# Editing a nanobody against a GPW/gp25 family protein

The target is a GPW/gp25 family protein from Paracoccaceae.

Target sequence: MTGLSRLTARAIDPDRHLAQSIVDILTTPRGSRVMRRDYGSDLPELIDAPLNGETVVDVFAATAEALDAWEPRLRLRRVEIGAAAAGTMSLVLTGEVGGHPGSFEVSL

Starting nanobody, numbered sequentially along the chain: EVQLVESGGGLVQAGGSLRLSCAASGSTVRIKYVGWYRQAPGKQRVVVASISEDGSIDYSNSVKGRFTISRDNAKNTVYLQMNSLKPEDTAVYYCWLFESRTVAYWGQGTQVTVSS

Predicted structure:
């Protein structure tokens, strides 16, 4: 059972669980969950707006607010807007997880 | 990479004043968009004040007339002058800046506590 044991041990990946949580938080519109109406972010509403000085502030604020509320394991330090087009956006999030650097990409 | 360091927080009585500073260091940083967020206990972060790329200044309604944001580009430093402080202003205050229109950074925060 040597190969199976190693695969099973490697299937437990806390970074994968954290990345899934971050994606779920940022891509879930606030108010869309029946039992948790404040869960999620305003990002799905913001991706249709023109990207300019005012709207980028809203994007960065919504990202920080949602992660502070729902994923405290990540201490967010940096957000980069990657690709952006009408109705689509990617974000690269950089921060600290358990005292160590972490980086996550989210497509909206 | 840009590093932001906030200072100037502390304990102050209601009606008092504090001046927060946010120093940016790192590569060749030119401050394009800057602002201050605060996070009150049990609340999400909210924008308090910002300076847009064109120099336009915006404040939240809760701080208009009491807070003044400014910047010193020669020192790569952003300030928040907070006057007529209220207990409701108690929060951790974070500065942020855009290095470009696509990259934002936050600092570690500075605690402001306003006692009644």
């Amino acid at each position: 059972m040597t190969g199976l044991s190693r695969l099973t041990a490697r299937a437990i990946d806390p970074d994968r669980h954290l990345a899934q949580s971050i994606v779920d938080i940022l891509t879930t519109p606030r108010g869309s969950r029946v039992m948790r109406r404040d869960y999620g972010s305003d990002l799905p509403e913001l991706i249709d707006a023109p990207l300019n000085g005012e709207t980028v502030v809203d994007v960065f604020a919504a990202t920080a607010e949602a992660l502070d509320a729902w994923e405290p394991r990540l201490r967010l330090r940096r957000v980069e807007i990657g690709a952006a087009a009408a109705g689509t956006m990617s974000l690269v999030l950089t921060g600290e997880v358990g005292g160590h650097p972490g980086s996550f990409e989210v497509s909206l | 990479e840009v590093q932001l360091v906030e200072s100037g927080g502390g304990l102050v009585q209601a009606g008092g004043s504090l001046r927060l500073s946010c120093a940016a260091s790192g590569s060749t940083v030119r401050i394009k968009y800057v602002g201050w967020y605060r996070q009150a206990p049990g609340k999400q972060r909210v924008v308090v004040a910002s300076i847009s790329e064109d120099g336009s200044i915006d404040y939240s309604n809760s701080v208009k007339g009491r807070f003044t944001i400014s910047r010193d580009n020669a020192k790569n430093t952003v300030y928040l002058q907070m006057n007529s402080l209220k207990p409701e202003d108690t929060a951790v205050y974070y500065c942020w800046l855009f290095e470009s229109r696509t990259v934002a950074y936050w600092g570690q925060g500075t605690q402001v506590t306003v006692s009644s």

All structures and binding changes described here are computed predictions, not laboratory measurements.

## Trial 1: R101G/V103Y

What happens when the binder's CDR3 loop trades an arginine for glycine and a valine for tyrosine?

Result: R101G/V103Y is predicted to be deleterious relative to the starting design, which serves as the template, the best design so far. There, R101 only grazes the target, while V103 rests against target strand residues R78 and E80. The variant cannot be placed reliably, so crowding by tyrosine and loosening by glycine are only possibilities.

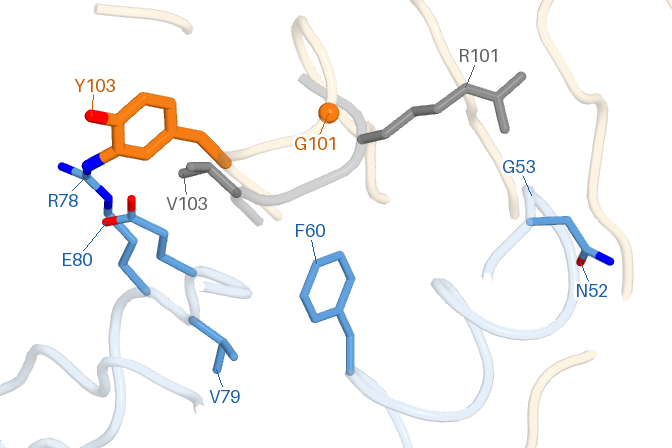
Binder edits R101G/V103Y near target G53, F60, R78 and E80, with old side chains gray, new ones orange and target residues blue. These views use one predicted model apiece and draw its polar contacts as dashes; the text goes by what most predictions agree on, which may be fewer bonds.

## Trial 2: Y33T/R101L/A104S/Y105K

How does the binder respond to one edit in CDR1 and three in CDR3?

Result: By the score, Y33T/R101L/A104S/Y105K is inferior, and its binding position is uncertain. In the template, A104 sits against target F60, and Y105 both packs against and hydrogen-bonds to target R78. Serine would bring polarity to a hydrophobic contact, and lysine a positive charge beside arginine, though neither is tested alone.

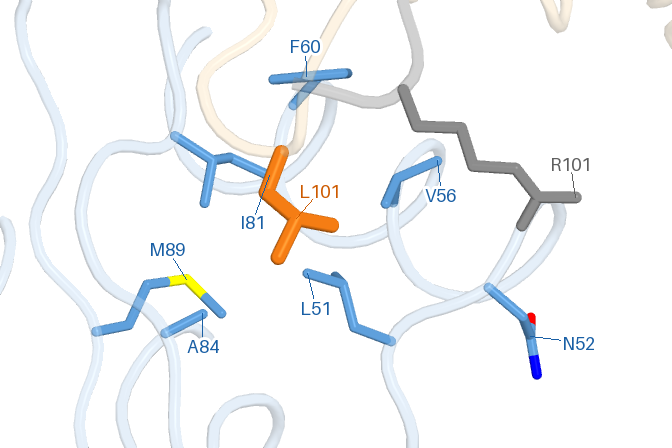
R101L laid onto the template's pose, near target N52, V56, F60 and I81.

## Trial 3: E53D/D58T/R101L/V103T

What if two acidic CDR2 residues change along with binder positions 101 and 103?

Result: E53D/D58T/R101L/V103T is predicted to be deleterious, with no dependable model of the complex. Binder E53 and D58 have no steady target contact to lose. Threonine resembles valine in shape, but its hydroxyl may be less suited to packing along the carbon stems of target R78 and E80.

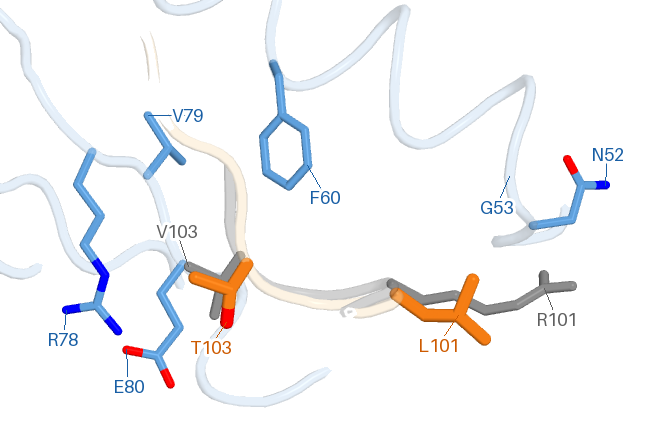
R101L/V103T beside target N52, F60, R78 and E80.

## Trial 4: V103I

Does one extra carbon at binder position 103 matter?

Result: V103I is predicted to be neutral, so the template stays. Isoleucine lies against target R78 and E80 just as valine does. Both are hydrophobic and branch at the beta carbon, a shape that suits an extended strand.

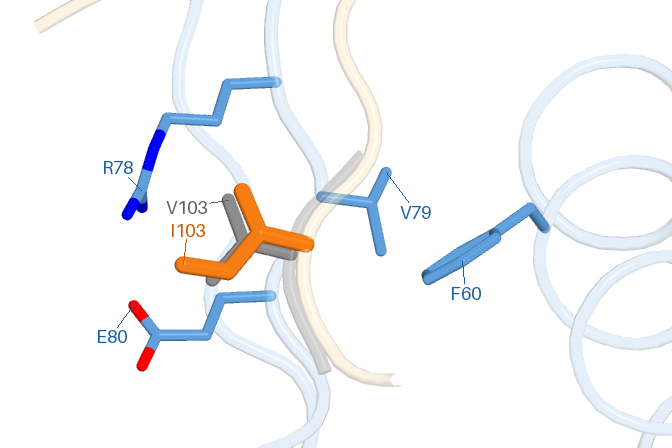
V103I with target F60, R78, V79 and E80.

## Trial 5: F98W/V103P

How do a larger ring and a proline fare in CDR3?

Result: F98W/V103P is inferior by the score and yields no trustworthy pose. Template F98 contacts V56, V57 and F60 on the target helix, where tryptophan may be too bulky. Proline could also distort the stretch in which binder residues 102 and 104 form backbone hydrogen bonds with target I81 and V79.

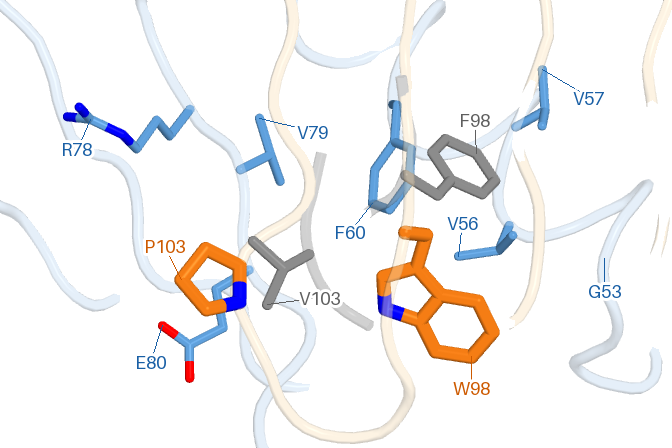
F98W/V103P near target V56, V57, F60, R78 and E80.

## Trial 6: F98L/R101Y/V103T/A104K

What comes of changing four CDR3 side chains at once?

Result: The prediction for F98L/R101Y/V103T/A104K is deleterious, and the new contacts cannot be read with confidence. One suspect is A104K, which puts a long, charged side chain where a methyl group meets target F60. The other edits could add to that cost or be masked by it.

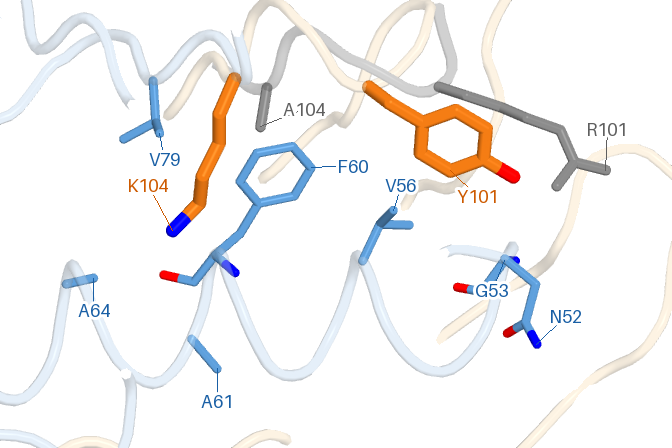
R101Y/A104K overlaid on the template's pose, near target V56, F60, A64 and V79.

## Trial 7: F98L

What does leucine at binder position 98 do by itself?

Result: F98L is predicted to be strongly beneficial and becomes the template. Phenylalanine touches target V56, V57 and F60, whereas leucine keeps only F60. A smaller hydrophobic side chain may let the loop settle more comfortably against the helix, despite touching less of it. The same edit is present in trial 6, showing how a losing combination can hide a useful change.

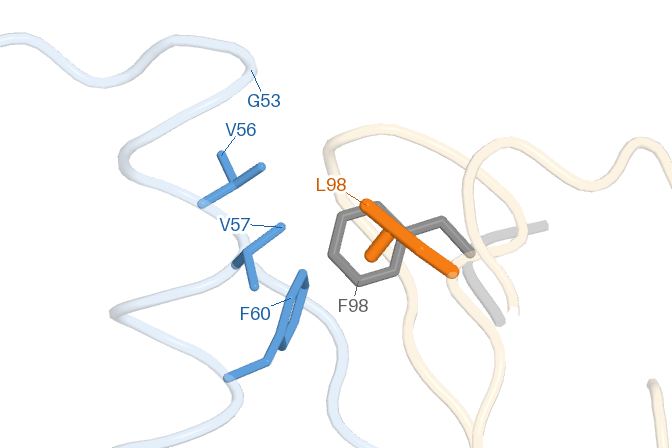
F98L beside target G53, V56, V57 and F60.

## Trial 8: V103I

Does isoleucine at binder position 103 behave differently with L98 in place?

Result: Again, V103I is predicted to be neutral. It preserves valine's contacts with target R78 and E80 without finding another partner, and the template is unchanged.

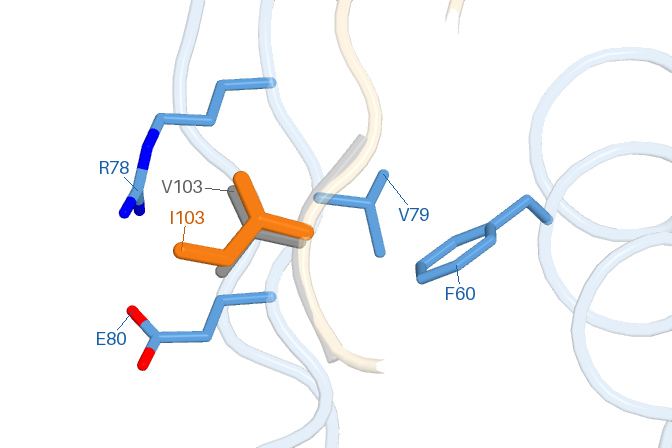
V103I next to target F60, R78, V79 and E80.

## Trial 9: W96M/T102E

What follows when methionine and glutamate enter CDR3?

Result: W96M/T102E is far superior by the score, and both edits carry forward. Locally, little changes: residue 96 still meets target V57, and residue 102 keeps its backbone hydrogen bond to target I81.

The differences lie in the binder's framework. E1 gains a salt bridge to target R77, Q39 packs against target E65, and Q44 hydrogen-bonds to target D42, while W106 gives up packing with target L76, R78 and V79. Replacing rigid tryptophan with slimmer, flexible methionine may let the whole nanobody reseat, but this trial cannot divide the credit between the edits.

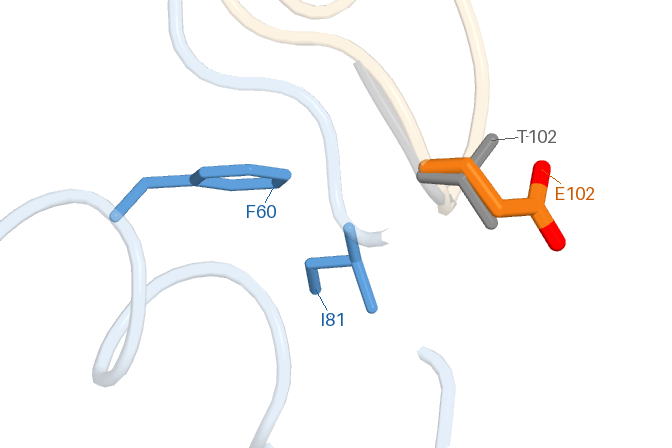
T102E with target F60 and I81.

## Trial 10: R30S/V34I/R101N/V103I

What is the effect of removing two binder arginines and turning two valines into isoleucines?

Result: R30S/V34I/R101N/V103I is predicted to be beneficial and becomes the new template. The contacts do not explain why. Binder positions 30 and 34 have no steady target partner before or after, N101 skims the same residues as R101, and I103 retains the packing against target R78 and E80.

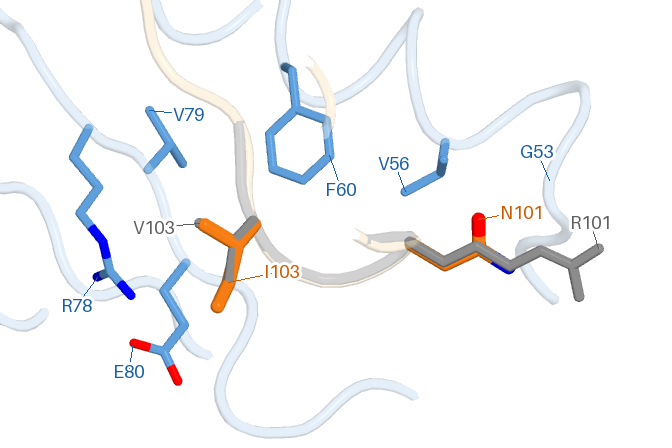
R101N/V103I near target G53, V56, R78 and E80.

## Trial 11: Y33F/I103Q

How does the binder take to losing a hydroxyl at 33 and gaining an amide at 103?

Result: Y33F/I103Q is far inferior by the score, with no reliable placement. In the current template, Y33 leans on target V57, a contact phenylalanine could plausibly keep. Glutamine is the bigger chemical departure, lacking the hydrophobic, beta-branched shape that I103 presents to target R78 and E80.

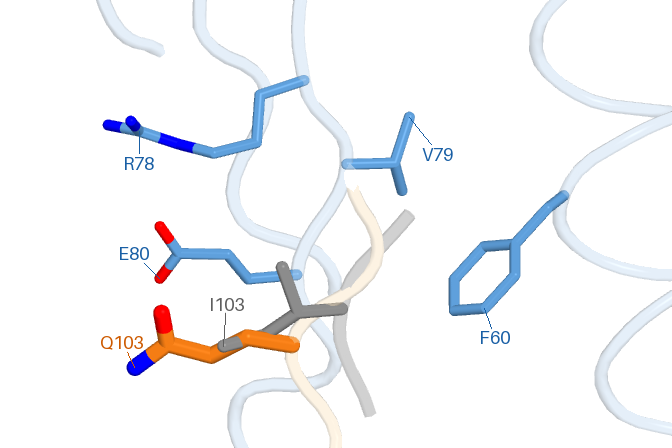
I103Q beside target F60, R78, V79 and E80.

## Trial 12: I103W

What does tryptophan alone do at binder position 103?

Result: I103W is predicted to be strongly deleterious. Isoleucine's packing against target R78 and E80 gives way to an uncertain pose. Because this is a single edit, it suggests that hydrophobicity is not enough here and that size or branching also matters.

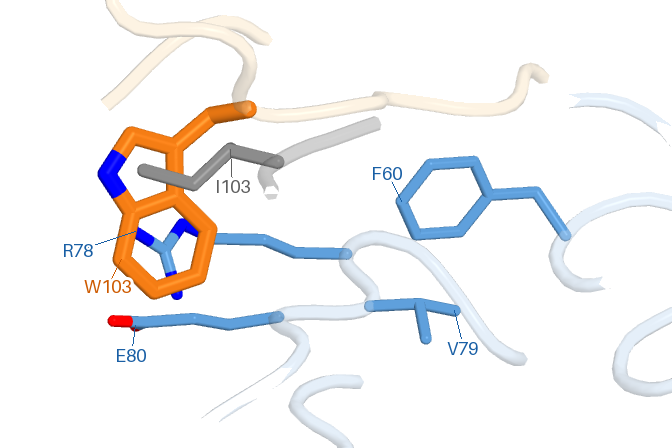
I103W superimposed on the template's pose, with target F60, R78, V79 and E80.

## Trial 13: N101M/E102Y

What if two neighboring polar residues in CDR3 become more hydrophobic?

Result: N101M/E102Y is level with the template by the score and is not kept. Where asparagine makes only glancing contact, M101 packs against target N52 and V56. Y102 adds packing with target I81 while keeping the backbone hydrogen bond. Extra contacts at this edge do not necessarily improve predicted binding.

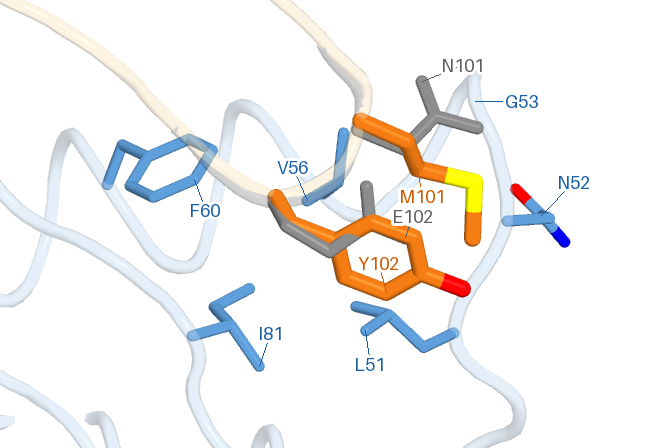
N101M/E102Y near target N52, V56, F60 and I81.

## Trial 14: I103L/Y105M

How do leucine and methionine compare as partners for target R78?

Result: I103L/Y105M comes out far inferior by the score, leaving the complex poorly defined. Template residues I103 and Y105 both contact that arginine. Methionine lacks tyrosine's ring and hydrogen-bonding hydroxyl, while leucine moves the branch point away from the backbone. Either change could be responsible.

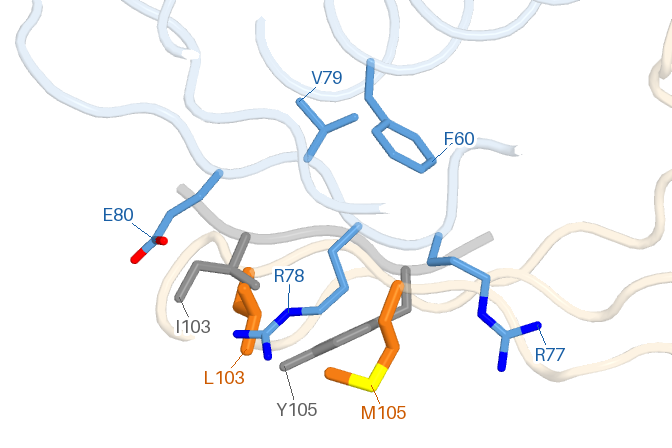
I103L/Y105M along target R77, R78, V79 and E80.

## Trial 15: L98V/Y105D

What happens with a shorter side chain at binder position 98 and a negative charge at 105?

Result: L98V/Y105D is predicted to be deleterious. V98 still touches target F60, and D105 replaces tyrosine's packing and hydrogen bond with a salt bridge to target R78. Binder E99 also pairs with that arginine, and M96 reaches target F60.

In the framework, however, Q39 shifts from target E65 to D68, and the hydrogen bonds from Q44 to target D42 and from R45 to target E65 disappear. The new salt bridges apparently do not repay these losses, perhaps because exposed charges are already well satisfied by water.

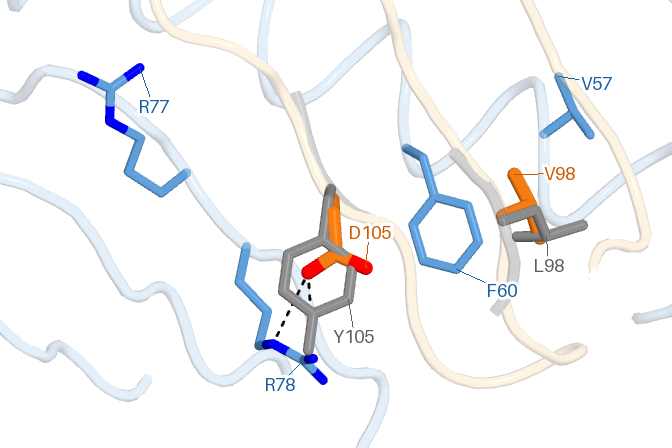
L98V/Y105D with target V57, F60, R77 and R78.

## Trial 16: Y33A/L98Y/E102Y/A104W

What does removing an aromatic residue from CDR1 and adding three to CDR3 do?

Result: Y33A/L98Y/E102Y/A104W is predicted to be strongly deleterious, and no convincing pose emerges. Template L98 and A104 both rest on target F60, so large rings at both positions probably crowd it. Alanine at 33 would also remove the ring that contacts target V57.

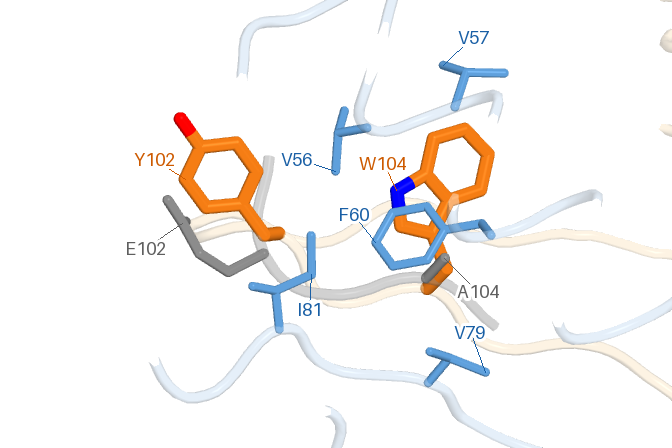
E102Y/A104W near target V57, F60, V79 and I81.

## Trial 17: I31G/L98F/N101R/E102T

What if three CDR3 positions return to their starting residues, alongside a glycine in CDR1?

Result: By the score, I31G/L98F/N101R/E102T is far inferior. Binder position 31 still has no steady contact, 101 remains peripheral, and 102 keeps its backbone bond to target I81. F98 reaches target V57 as well as F60, while binder M96 loses its contact with V57. The ring may displace methionine, consistent with the preference for leucine in trial 7.

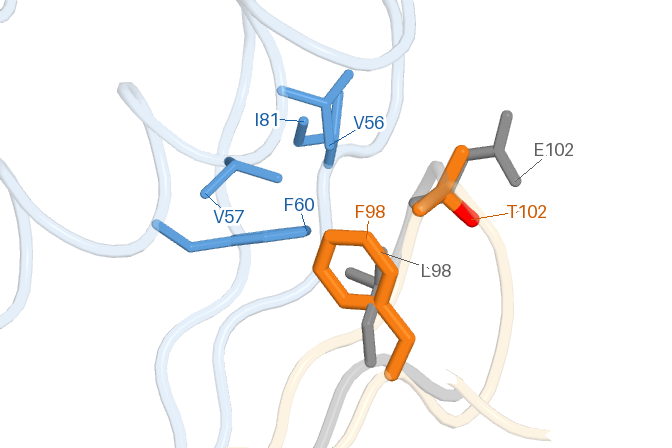
L98F/E102T beside target V56, V57, F60 and I81.

## Trial 18: M96W/N101R

How does the template fare with the original tryptophan at 96 and arginine at 101?

Result: M96W/N101R is predicted to be strongly deleterious. W96 still contacts target V57, and R101 only brushes the surface. Binder W106 regains packing with target L76 and V79, but Q44 loses its hydrogen bond to target D42, and target E65 loses its packing with binder Q39 and hydrogen bond with binder R45. This undoes much of trial 9's rearrangement. Position 96 is the only site edited in both trials, making it the likely cause, although it is never changed alone.

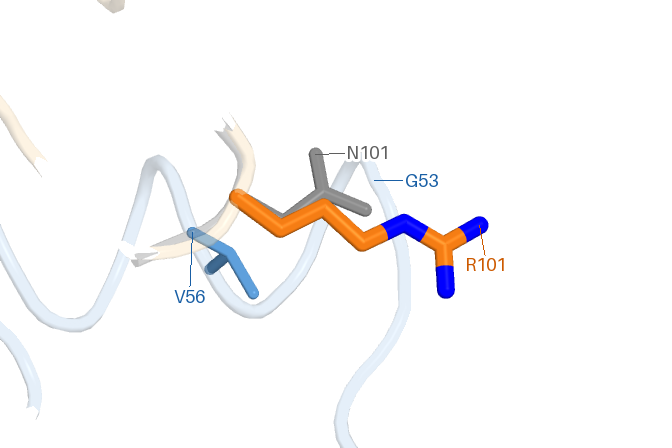
N101R near target G53 and V56.

## The final design

The best design is the template from trial 10, carrying R30S/V34I/W96M/F98L/R101N/T102E/V103I. It is far superior to the start by the score, and its interface is predicted with confidence.

Final sequence: EVQLVESGGGLVQAGGSLRLSCAASGSTVSIKYIGWYRQAPGKQRVVVASISEDGSIDYSNSVKGRFTISRDNAKNTVYLQMNSLKPEDTAVYYCMLLESNEIAYWGQGTQVTVSS

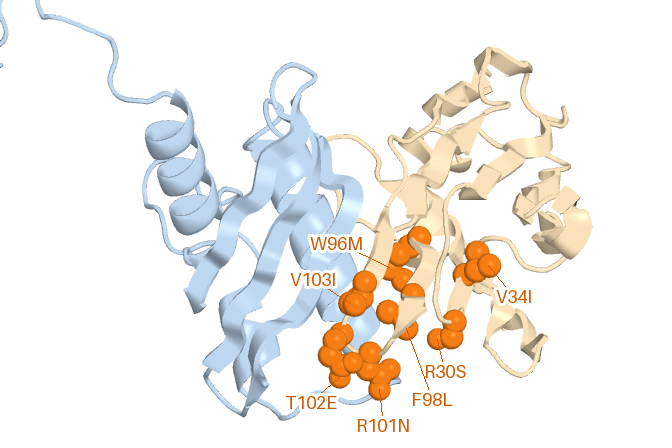
The final complex, with the target pale blue, the binder pale orange and side chains that differ from the start as orange spheres.

## What this target wants from a binder

The predictions favor a binder that pairs with the target's strand, with backbone hydrogen bonds from E102, A104 and W106 to target I81, V79 and R77, respectively. Along that stretch, they favor valine or isoleucine at 103 against target R78 and E80. The best designs also retain a small alanine at 104 beside target F60 and tyrosine at 105 against target R78, though alternatives to these two appear only in combinations.

Against the target helix, moderately sized hydrophobic side chains are favored: leucine at 98 on target F60 and, less directly established, methionine at 96 beside binder Y33 on target V57. That combination accompanies framework contacts from Q39, Q44 and R45 to the target surface around D42 and E65. Binder positions 101 and 102 appear more tolerant of different side chains.

The predictions argue against phenylalanine at 98 and tryptophan at 103. More tentatively, they disfavor other rings at 96 or 98, polar residues or proline at 103, bulk at 104, and salt bridges gained at the expense of tyrosine packing and framework contacts.